User: How can a small protein grip a site where greasy side chains lie among charged groups and exposed loop backbone? The target is a DUF3122 domain-containing protein from Acinetobacter, and the binder is a 78-residue minibinder.

Target: MANTSKLFIGFTASLVLYFSGINTLYAKIPDELLYQPPKNVQSTQLATLVGFQKLNALQLIKARIYLTYINDKATLNRSHDWNKVYEISPGLTDIRLVSDTPNYFTSGRLKFTAKASHHYQVKNNQADIKFNKEPLLFWVEDLDTGEVVTPKQELLGITVPSSVSFVPVIISK

Starting binder: MSEEFREFFIREVKKELGPDAIIVREDEDFSIDENTLKMSMTVYSKKKLYFVQVLAKRLEDGSIEFNMSIELLAEKKE

This is the structural model for those sequences.
């Protein structure tokens, strides 16, 4: 009989649900789920990894890239933690990141092999691309050698809702 | 405004991840304008940590549209 009627506002919901391969109140979370830097290890035996912030060529668009996950452990970072430096063990390093911009989130996963005493940073090409004509790519760079140590990938994300979900207006002349 | 929508999306997260889900951390709300909600959350449920992103917009006719993503970050191994 009563179908509904309690929707004071018309909700039109688009749920984009994805799991990209799987745990707190910060004080209640088992430490085993949180990333902790290696303890009792000299910094020369570790590498570093940091996020990224750069404005576009017009200095108008701010993007922050922050790490959410390192090797099966969560960082609990927020956007303003983009510049937090992580000490990491050498070897296979599996990270997840978020690029936070005014109109969308993108997220994704990158993998690389870290070398002791090297310093790594996530980078993007946002400052170098023409708006809406070139893909936004993300990678990790070794700051000591200049080497790009991951594929450059376009990451998946969500946008502010529109009639065209993940196909933005193409600006072409 | 944003508080009502935040409470709504917390309830939506609990529908997807379970009523016992705990919101561990909310990212700072970056409002583009007064009709747009942008938030992220870290959620703990059933020994798993999830990262949740929401973007929502109020339309001129008063209706609200949103996109939500939920990503598994970590899980406690037995």
């Amino acid at each position: 009989m009563a179908n509904t009627s309690k929707l004071f506002i018309g909700f039109t919901a688009s749920l984009v649900l994805y799991f990209s391969g799987i745990n707190t109140l910060y004080a209640k979370i088992p430490d085993e789920l949180l990333y902790q830097p290696p303890k009792n290890v000299q910094s020369t035996q570790l590498a570093t990894l940091v996020g990224f912030q750069k404005l576009n060529a017009l200095q108008l668009i701010k993007a922050r890239i922050y790490l959410t996950y390192i090797n099966d452990k969560a960082t609990l970072n927020r956007s303003h933690d983009w510049n937090k430096v992580y000490e990491i063990s050498p070897g296979l390093t599996d990270i997840r990141l978020v690029s936070d911009t005014p109109n969308y989130f993108t997220s994704g996963r990158l993998k690389f092999t870290a070398k002791a005493s090297h310093h790594y940073q996530v980078k993007n090409n946002q400052a170098d691309i023409k708006f809406n004509k070139e893909p936004l790519l993300f990678w990790v760079e070794d700051l000591d050698t200049g080497e790009v140590v991951t594929p450059k990938q376009e990451l998946l994300g969500i946008t502010v809702p529109s009639s065209v979900s993940f196909v933005p207006v193409i600006i072409s002349k | 405004m944003s508080e009502e929508f935040r409470e709504f999306f917390i309830r939506e997260v609990k529908k997807e991840l379970g009523p016992d889900a705990i919101i561990v951390r909310e990212d700072e709300d970056f409002s583009i304008d007064e009709n747009t909600l942008k938030m992220s959350m870290t959620v703990y449920s059933k020994k798993k940590l999830y990262f949740v992103q929401v973007l929502a917009k109020r339309l001129e006719d008063g209706s609200i549209e949103f996109n939500m993503s939920i990503e598994l970050l970590a899980e406690k191994k037995e």

Model: It has to cover the nonpolar patches while giving polar groups partners to replace the water they lose. All structures and binding effects here are computed rather than measured, and may be mistaken.

The starting binder lays its four strands against the site. Its Phe51 and Leu55 cover target residues including Val98 and Phe105, while its Lys38 and Glu71 form salt bridges with target Asp100 and Arg96, respectively.

User: What does R25K, in the binder's first strand, do?

Model: It comes out far behind in the prediction, so the starting design remains the running best. Binder Arg25 hydrogen-bonds to the backbone of target Leu76 and lies against Leu76 and Arg78, despite sharing the latter's charge. Lysine keeps that charge with fewer hydrogen-bond donors, but this design cannot be placed reliably on the target, leaving the cause uncertain.

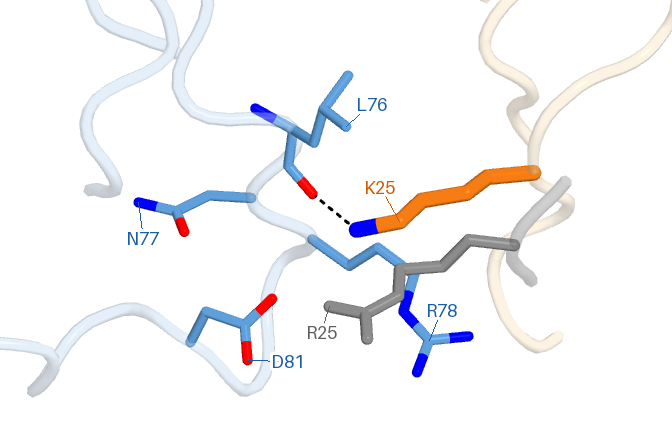
R25K beside target Leu76, Asn77, Arg78 and Asp81, with the old side chain gray, the new one orange and target residues blue. Only one of the repeated predictions is pictured each time, with dashes for its possible hydrogen bonds; the text counts only contacts that most of the models share.

User: And R25K together with K76A, in the binder's tail?

Model: The pair is expected to hurt and is dropped. Alanine removes the long side chain that touches target Glu32. The setback is smaller than with R25K alone, hinting that K76A offsets some of it, but there is again no trustworthy arrangement to inspect.

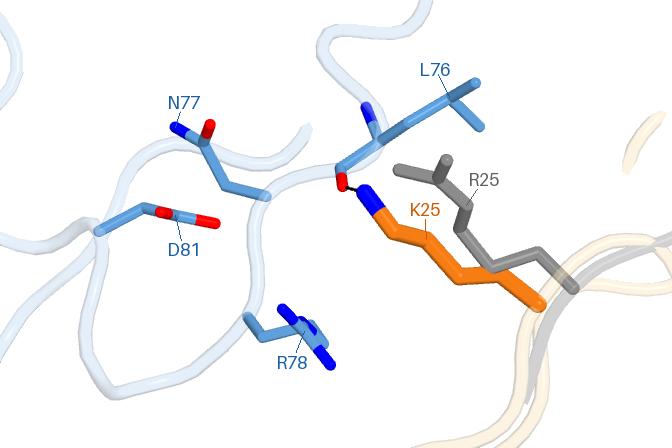
The R25K mutation of this pair, near target Leu76, Asn77, Arg78 and Asp81.

User: What about reversing a charge in the fourth strand with E65K?

Model: That comes out ahead and becomes the running best. Both side chains rest against target Pro161. The binder shifts, losing its Phe51 contact with target Thr68 and its Leu72 backbone hydrogen bond to target Arg96. The contacts do not explain the gain, though an acid may be a poor neighbor for this loop's backbone carbonyls.

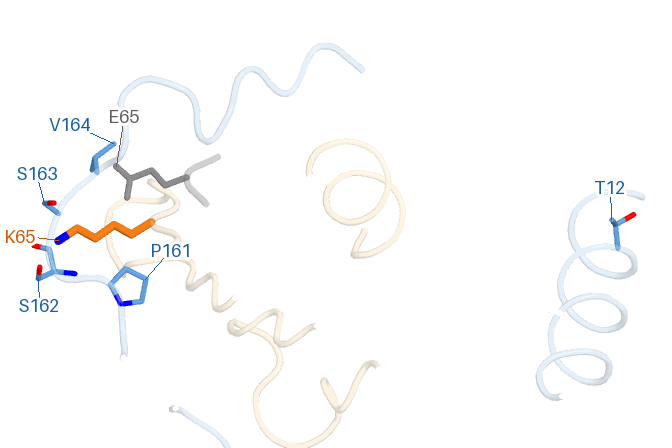
E65K alongside the target loop from Pro161 to Val164.

User: How do N67E and L73F, in that same strand, fare?

Model: They fall far behind in the prediction, and neither is kept. Binder Asn67 touches target Ile158 and hydrogen-bonds to the Thr159 backbone, while binder Leu73 meets target Ala74. The new design has no dependable placement. Losing the amide donor or adding a bulky ring could each be responsible.

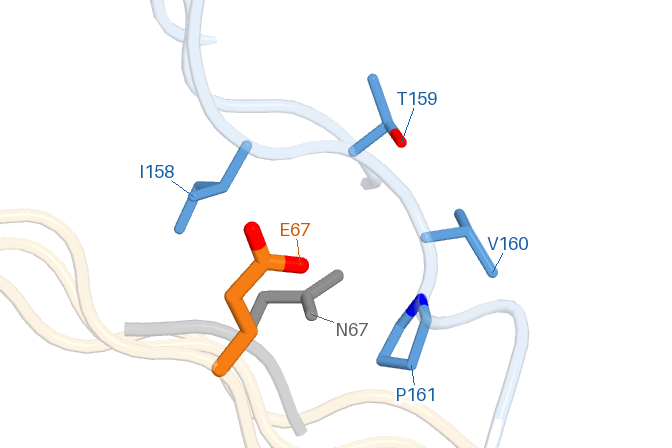
N67E overlaid on the earlier design's pose, near target Ile158 through Pro161.

User: What if the only mutation is N67S?

Model: It is expected to hurt, so Asn67 stays. How this design sits is unclear. Serine can donate a hydrogen bond but may be too short to reach the backbone of target Thr159, suggesting that both reach and donor chemistry matter.

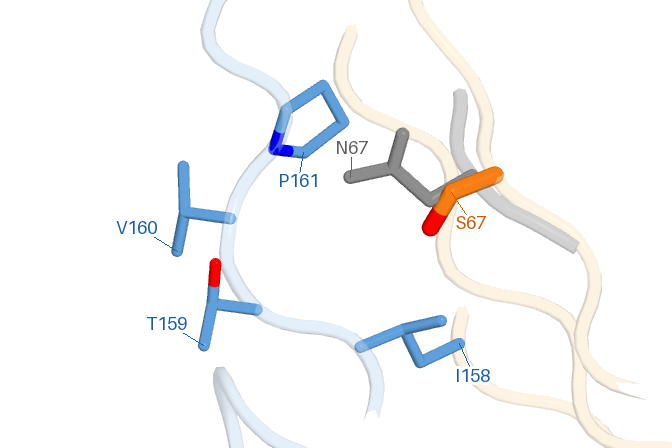
N67S superimposed on the earlier pose, with target Ile158 through Pro161.

User: What happens with two acids, R25D and K65E?

Model: The prediction puts this design far behind, and both are discarded. K65E undoes the earlier gain, and R25D removes the arginine that bonds to target Leu76. Aspartate might seem a natural partner for target Arg78, but no reliable complex emerges to support that, and its own effect cannot be separated out.

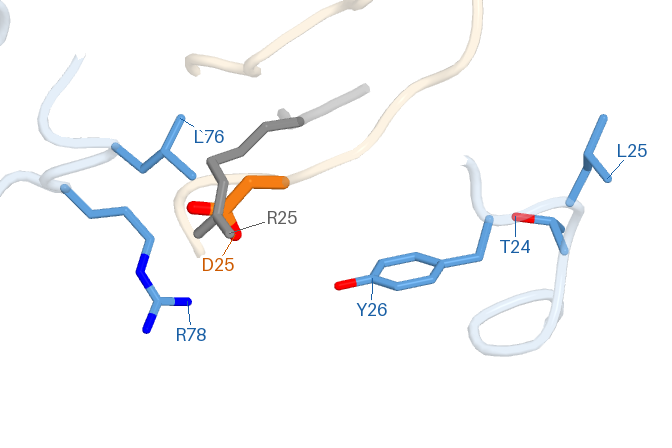
R25D with target Thr24, Leu25, Tyr26, Leu76 and Arg78.

User: How about F8V in the binder's helix, with K65R?

Model: They come out about level, leaving the running best unchanged. Binder position 8 has no lasting target contact with either residue. Binder Arg65 still meets target Pro161 and adds hydrogen bonds to the backbone of Ser162 and Ser165. Those bring no net advantage, though F8V could be masking one.

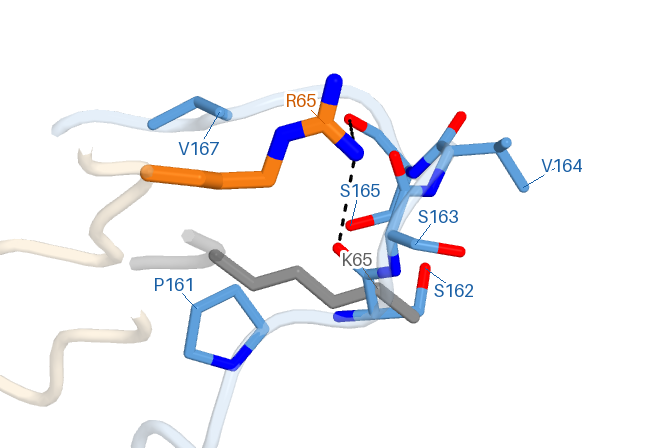
K65R beside target Pro161 through Ser165.

User: What does T42Y do in the second strand?

Model: It is expected to help and joins the running best. Binder Thr42 touches only target Leu76, whereas tyrosine also reaches Asn77 and hydrogen-bonds to its backbone. A large ring with a polar tip plausibly suits this mixed surface. The binder also resettles, regaining its Phe51 contact with target Thr68 and its Leu72 bond to target Arg96, while its Leu49 leaves target Leu33.

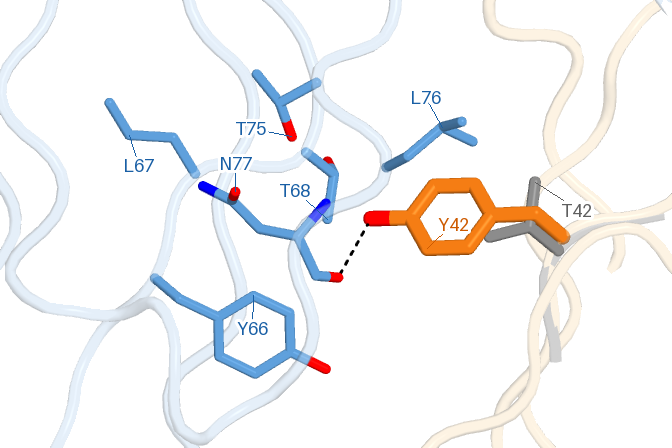
T42Y among target Tyr66, Thr68, Leu76 and Asn77.

User: And V24N, in the first strand?

Model: The prediction is essentially unchanged, and Val24 stays. Valine touches target Ile29 and Leu76, while asparagine keeps only Ile29. As the binder moves, its Asp27 gains a salt bridge with target Arg78, which may help balance the loss.

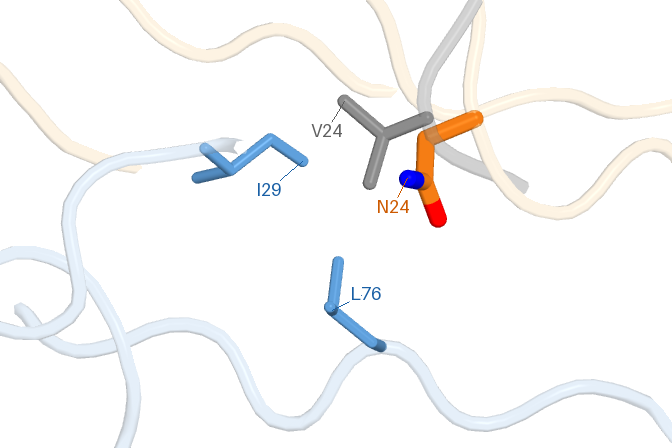
V24N near target Ile29 and Leu76, with the old binder overlaid on the new pose.

User: What about I23V in the first strand with Q53L in the third?

Model: This design comes out ahead, and both mutations carry forward. Binder Gln53 lies against target Phe105; in the shifted complex, leucine covers Val98 as well. Binder position 23 goes from no steady contact to grazing target Thr24. Matching a nonpolar patch with leucine is the likelier explanation, but neither mutation is tested alone.

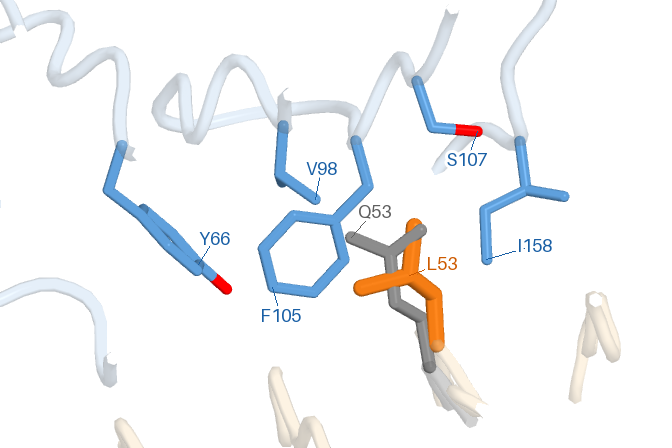
Q53L near target Val98 and Phe105, with the old binder superimposed on the new pose.

User: What happens on restoring threonine with Y42T?

Model: It comes out behind, so Tyr42 stays. Threonine keeps target Leu76 but loses Thr68 and Asn77, including the backbone hydrogen bond. Contacts gained elsewhere apparently fail to compensate, supporting the idea that tyrosine's reach matters.

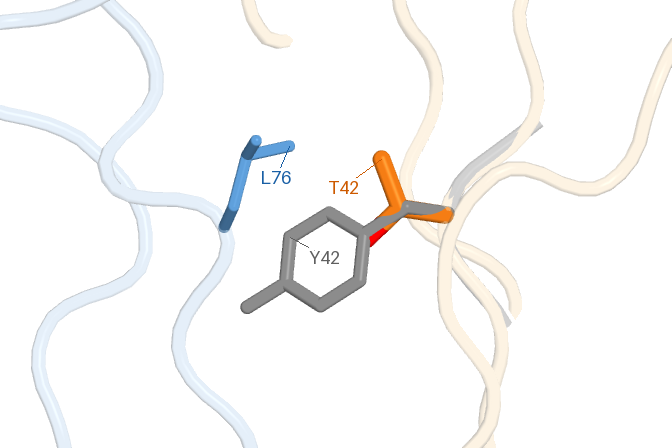
Y42T beside target Leu76, with the old binder laid onto the new pose.

User: How does V54W, in the third strand, fare?

Model: Tryptophan is expected to hurt and is not adopted. Binder Val54 only brushes target Phe105 and Ile158, and the larger ring merely grazes Phe105. The binder shifts, bringing its Asp27 near the like-charged target Asp100, although its Glu28 gains a salt bridge with target Arg78. The bulk may disturb the fit without covering useful surface.

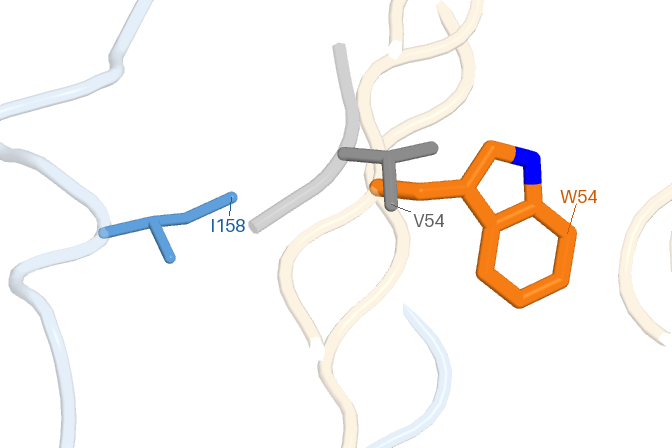
V54W next to target Ile158.

User: What about R11E, in the helix?

Model: It makes no clear predicted difference, so Arg11 remains. Arginine rests against target Tyr18, while glutamate holds no steady contact. That interaction appears to contribute little.

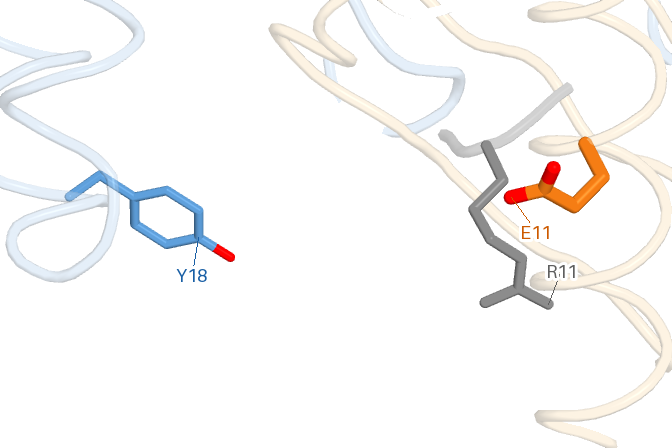
R11E with target Tyr18.

User: And R25K with the fourth-strand mutation F66Q?

Model: The pair comes out roughly even with the running best and is not kept. Binder Lys25 preserves the hydrogen bond to target Leu76 and the packing against Leu76 and Arg78, but lacks the salt bridge arginine now makes with target Asp81. Binder Gln66 skims target Pro161 and Phe166, where phenylalanine has no steady contact. Lysine is therefore tolerable here, whether because of F66Q or the mutations already adopted.

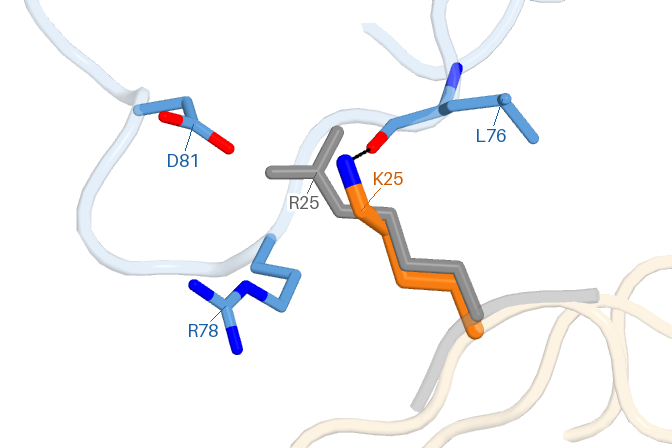
R25K near target Leu76, Arg78 and Asp81.

User: What do A74V and K76A do, where the fourth strand runs into the tail?

Model: Together they are expected to help, giving a new running best. Binder Ala74 touches only target Leu33, while valine also reaches Tyr69, Asp72 and Lys73. Binder position 76 trades target Pro30 and Glu32 for Leu33. Compact nonpolar groups may fit this patch more snugly, but the credit cannot be divided, and the accompanying shift also lets binder Lys65 bond to the backbone of target Ser162.

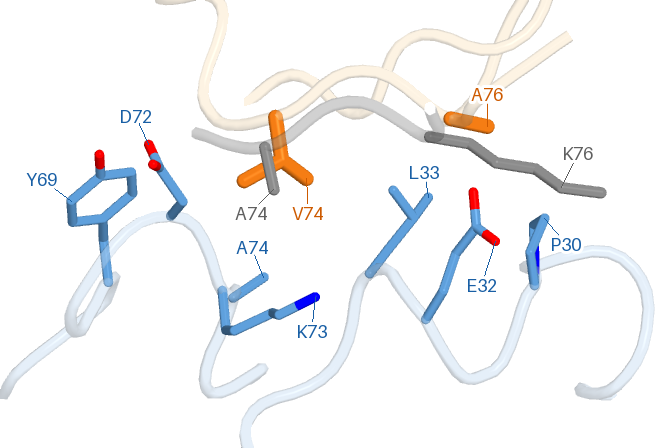
A74V and K76A among target Pro30, Glu32, Leu33, Tyr69, Asp72 and Lys73.

User: How about S40A, in the second strand?

Model: It is about neutral in the prediction, and Ser40 stays. Either side chain makes only glancing contact with target Tyr66, so the hydroxyl seems unimportant.

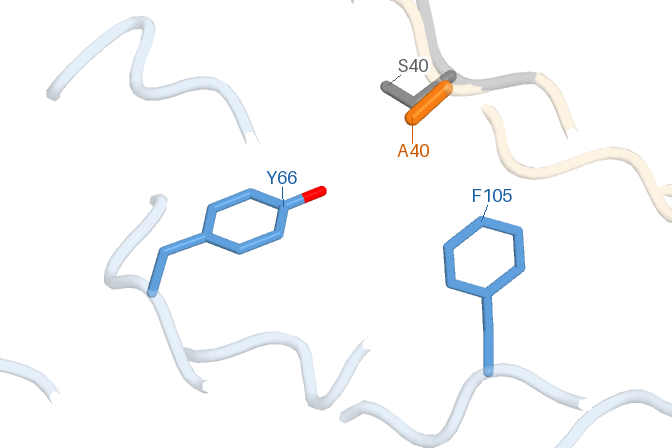
S40A near target Tyr66 and Phe105, with the old binder overlaid on the new pose.

User: What does an aromatic ring do in K65F?

Model: It comes out level, so Lys65 is retained. Phenylalanine lies along target Pro161, Ser162 and Ser163, but loses Val164 and the Ser162 hydrogen bond. Since a neutral ring serves about as well, the benefit of E65K may come mainly from removing the acid.

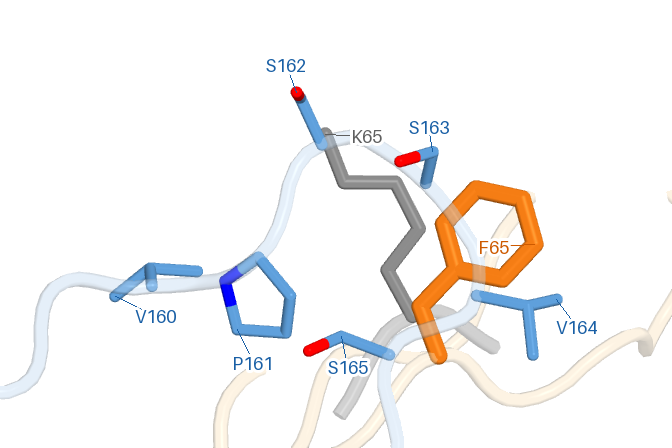
K65F beside the target loop from Val160 to Ser165.

User: Which design is best overall?

Model: The one carrying I23V, T42Y, Q53L, E65K, A74V and K76A. It comes out far ahead of the start, with a confidently predicted interface.

Its sequence: MSEEFREFFIREVKKELGPDAIVVREDEDFSIDENTLKMSMYVYSKKKLYFVLVLAKRLEDGSIKFNMSIELLVEAKE

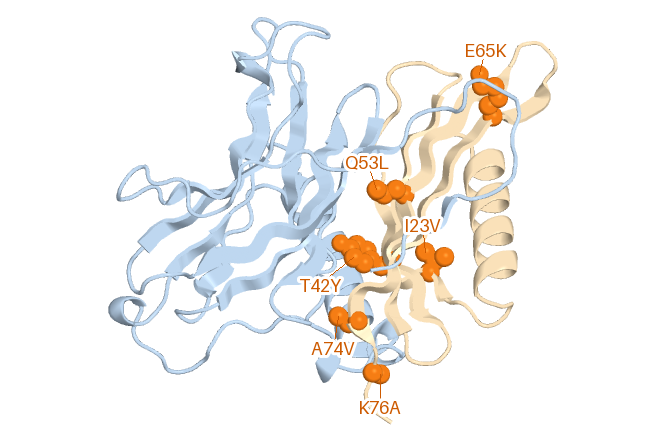
The whole final complex, with the target pale blue, the binder pale orange and side chains that differ from the start as orange spheres.

User: What does this target want from a binder?

Model: The predictions favor a sheet with a nonpolar center, where binder Phe51, Leu53 and Leu55 cover the target surface around Val98, Phe105 and Ile158. They also favor the compact pair of binder Val74 and Ala76 against target Leu33.

Around these, they favor side chains that reach the target's loop backbone: binder Tyr42 to Asn77, Asn67 to Thr159, and Arg25 to Leu76, with lysine an unreliable substitute. The salt bridges from binder Lys38 and Glu71 to target Asp100 and Arg96 persist, though neither is tested. Binder position 65 accepts lysine, phenylalanine and apparently arginine.

On the binder, they argue against glutamate at 65, shortening Tyr42 or Asn67, and tryptophan at 54. Acids at 25 and 67 also look risky, though each appears only alongside another mutation.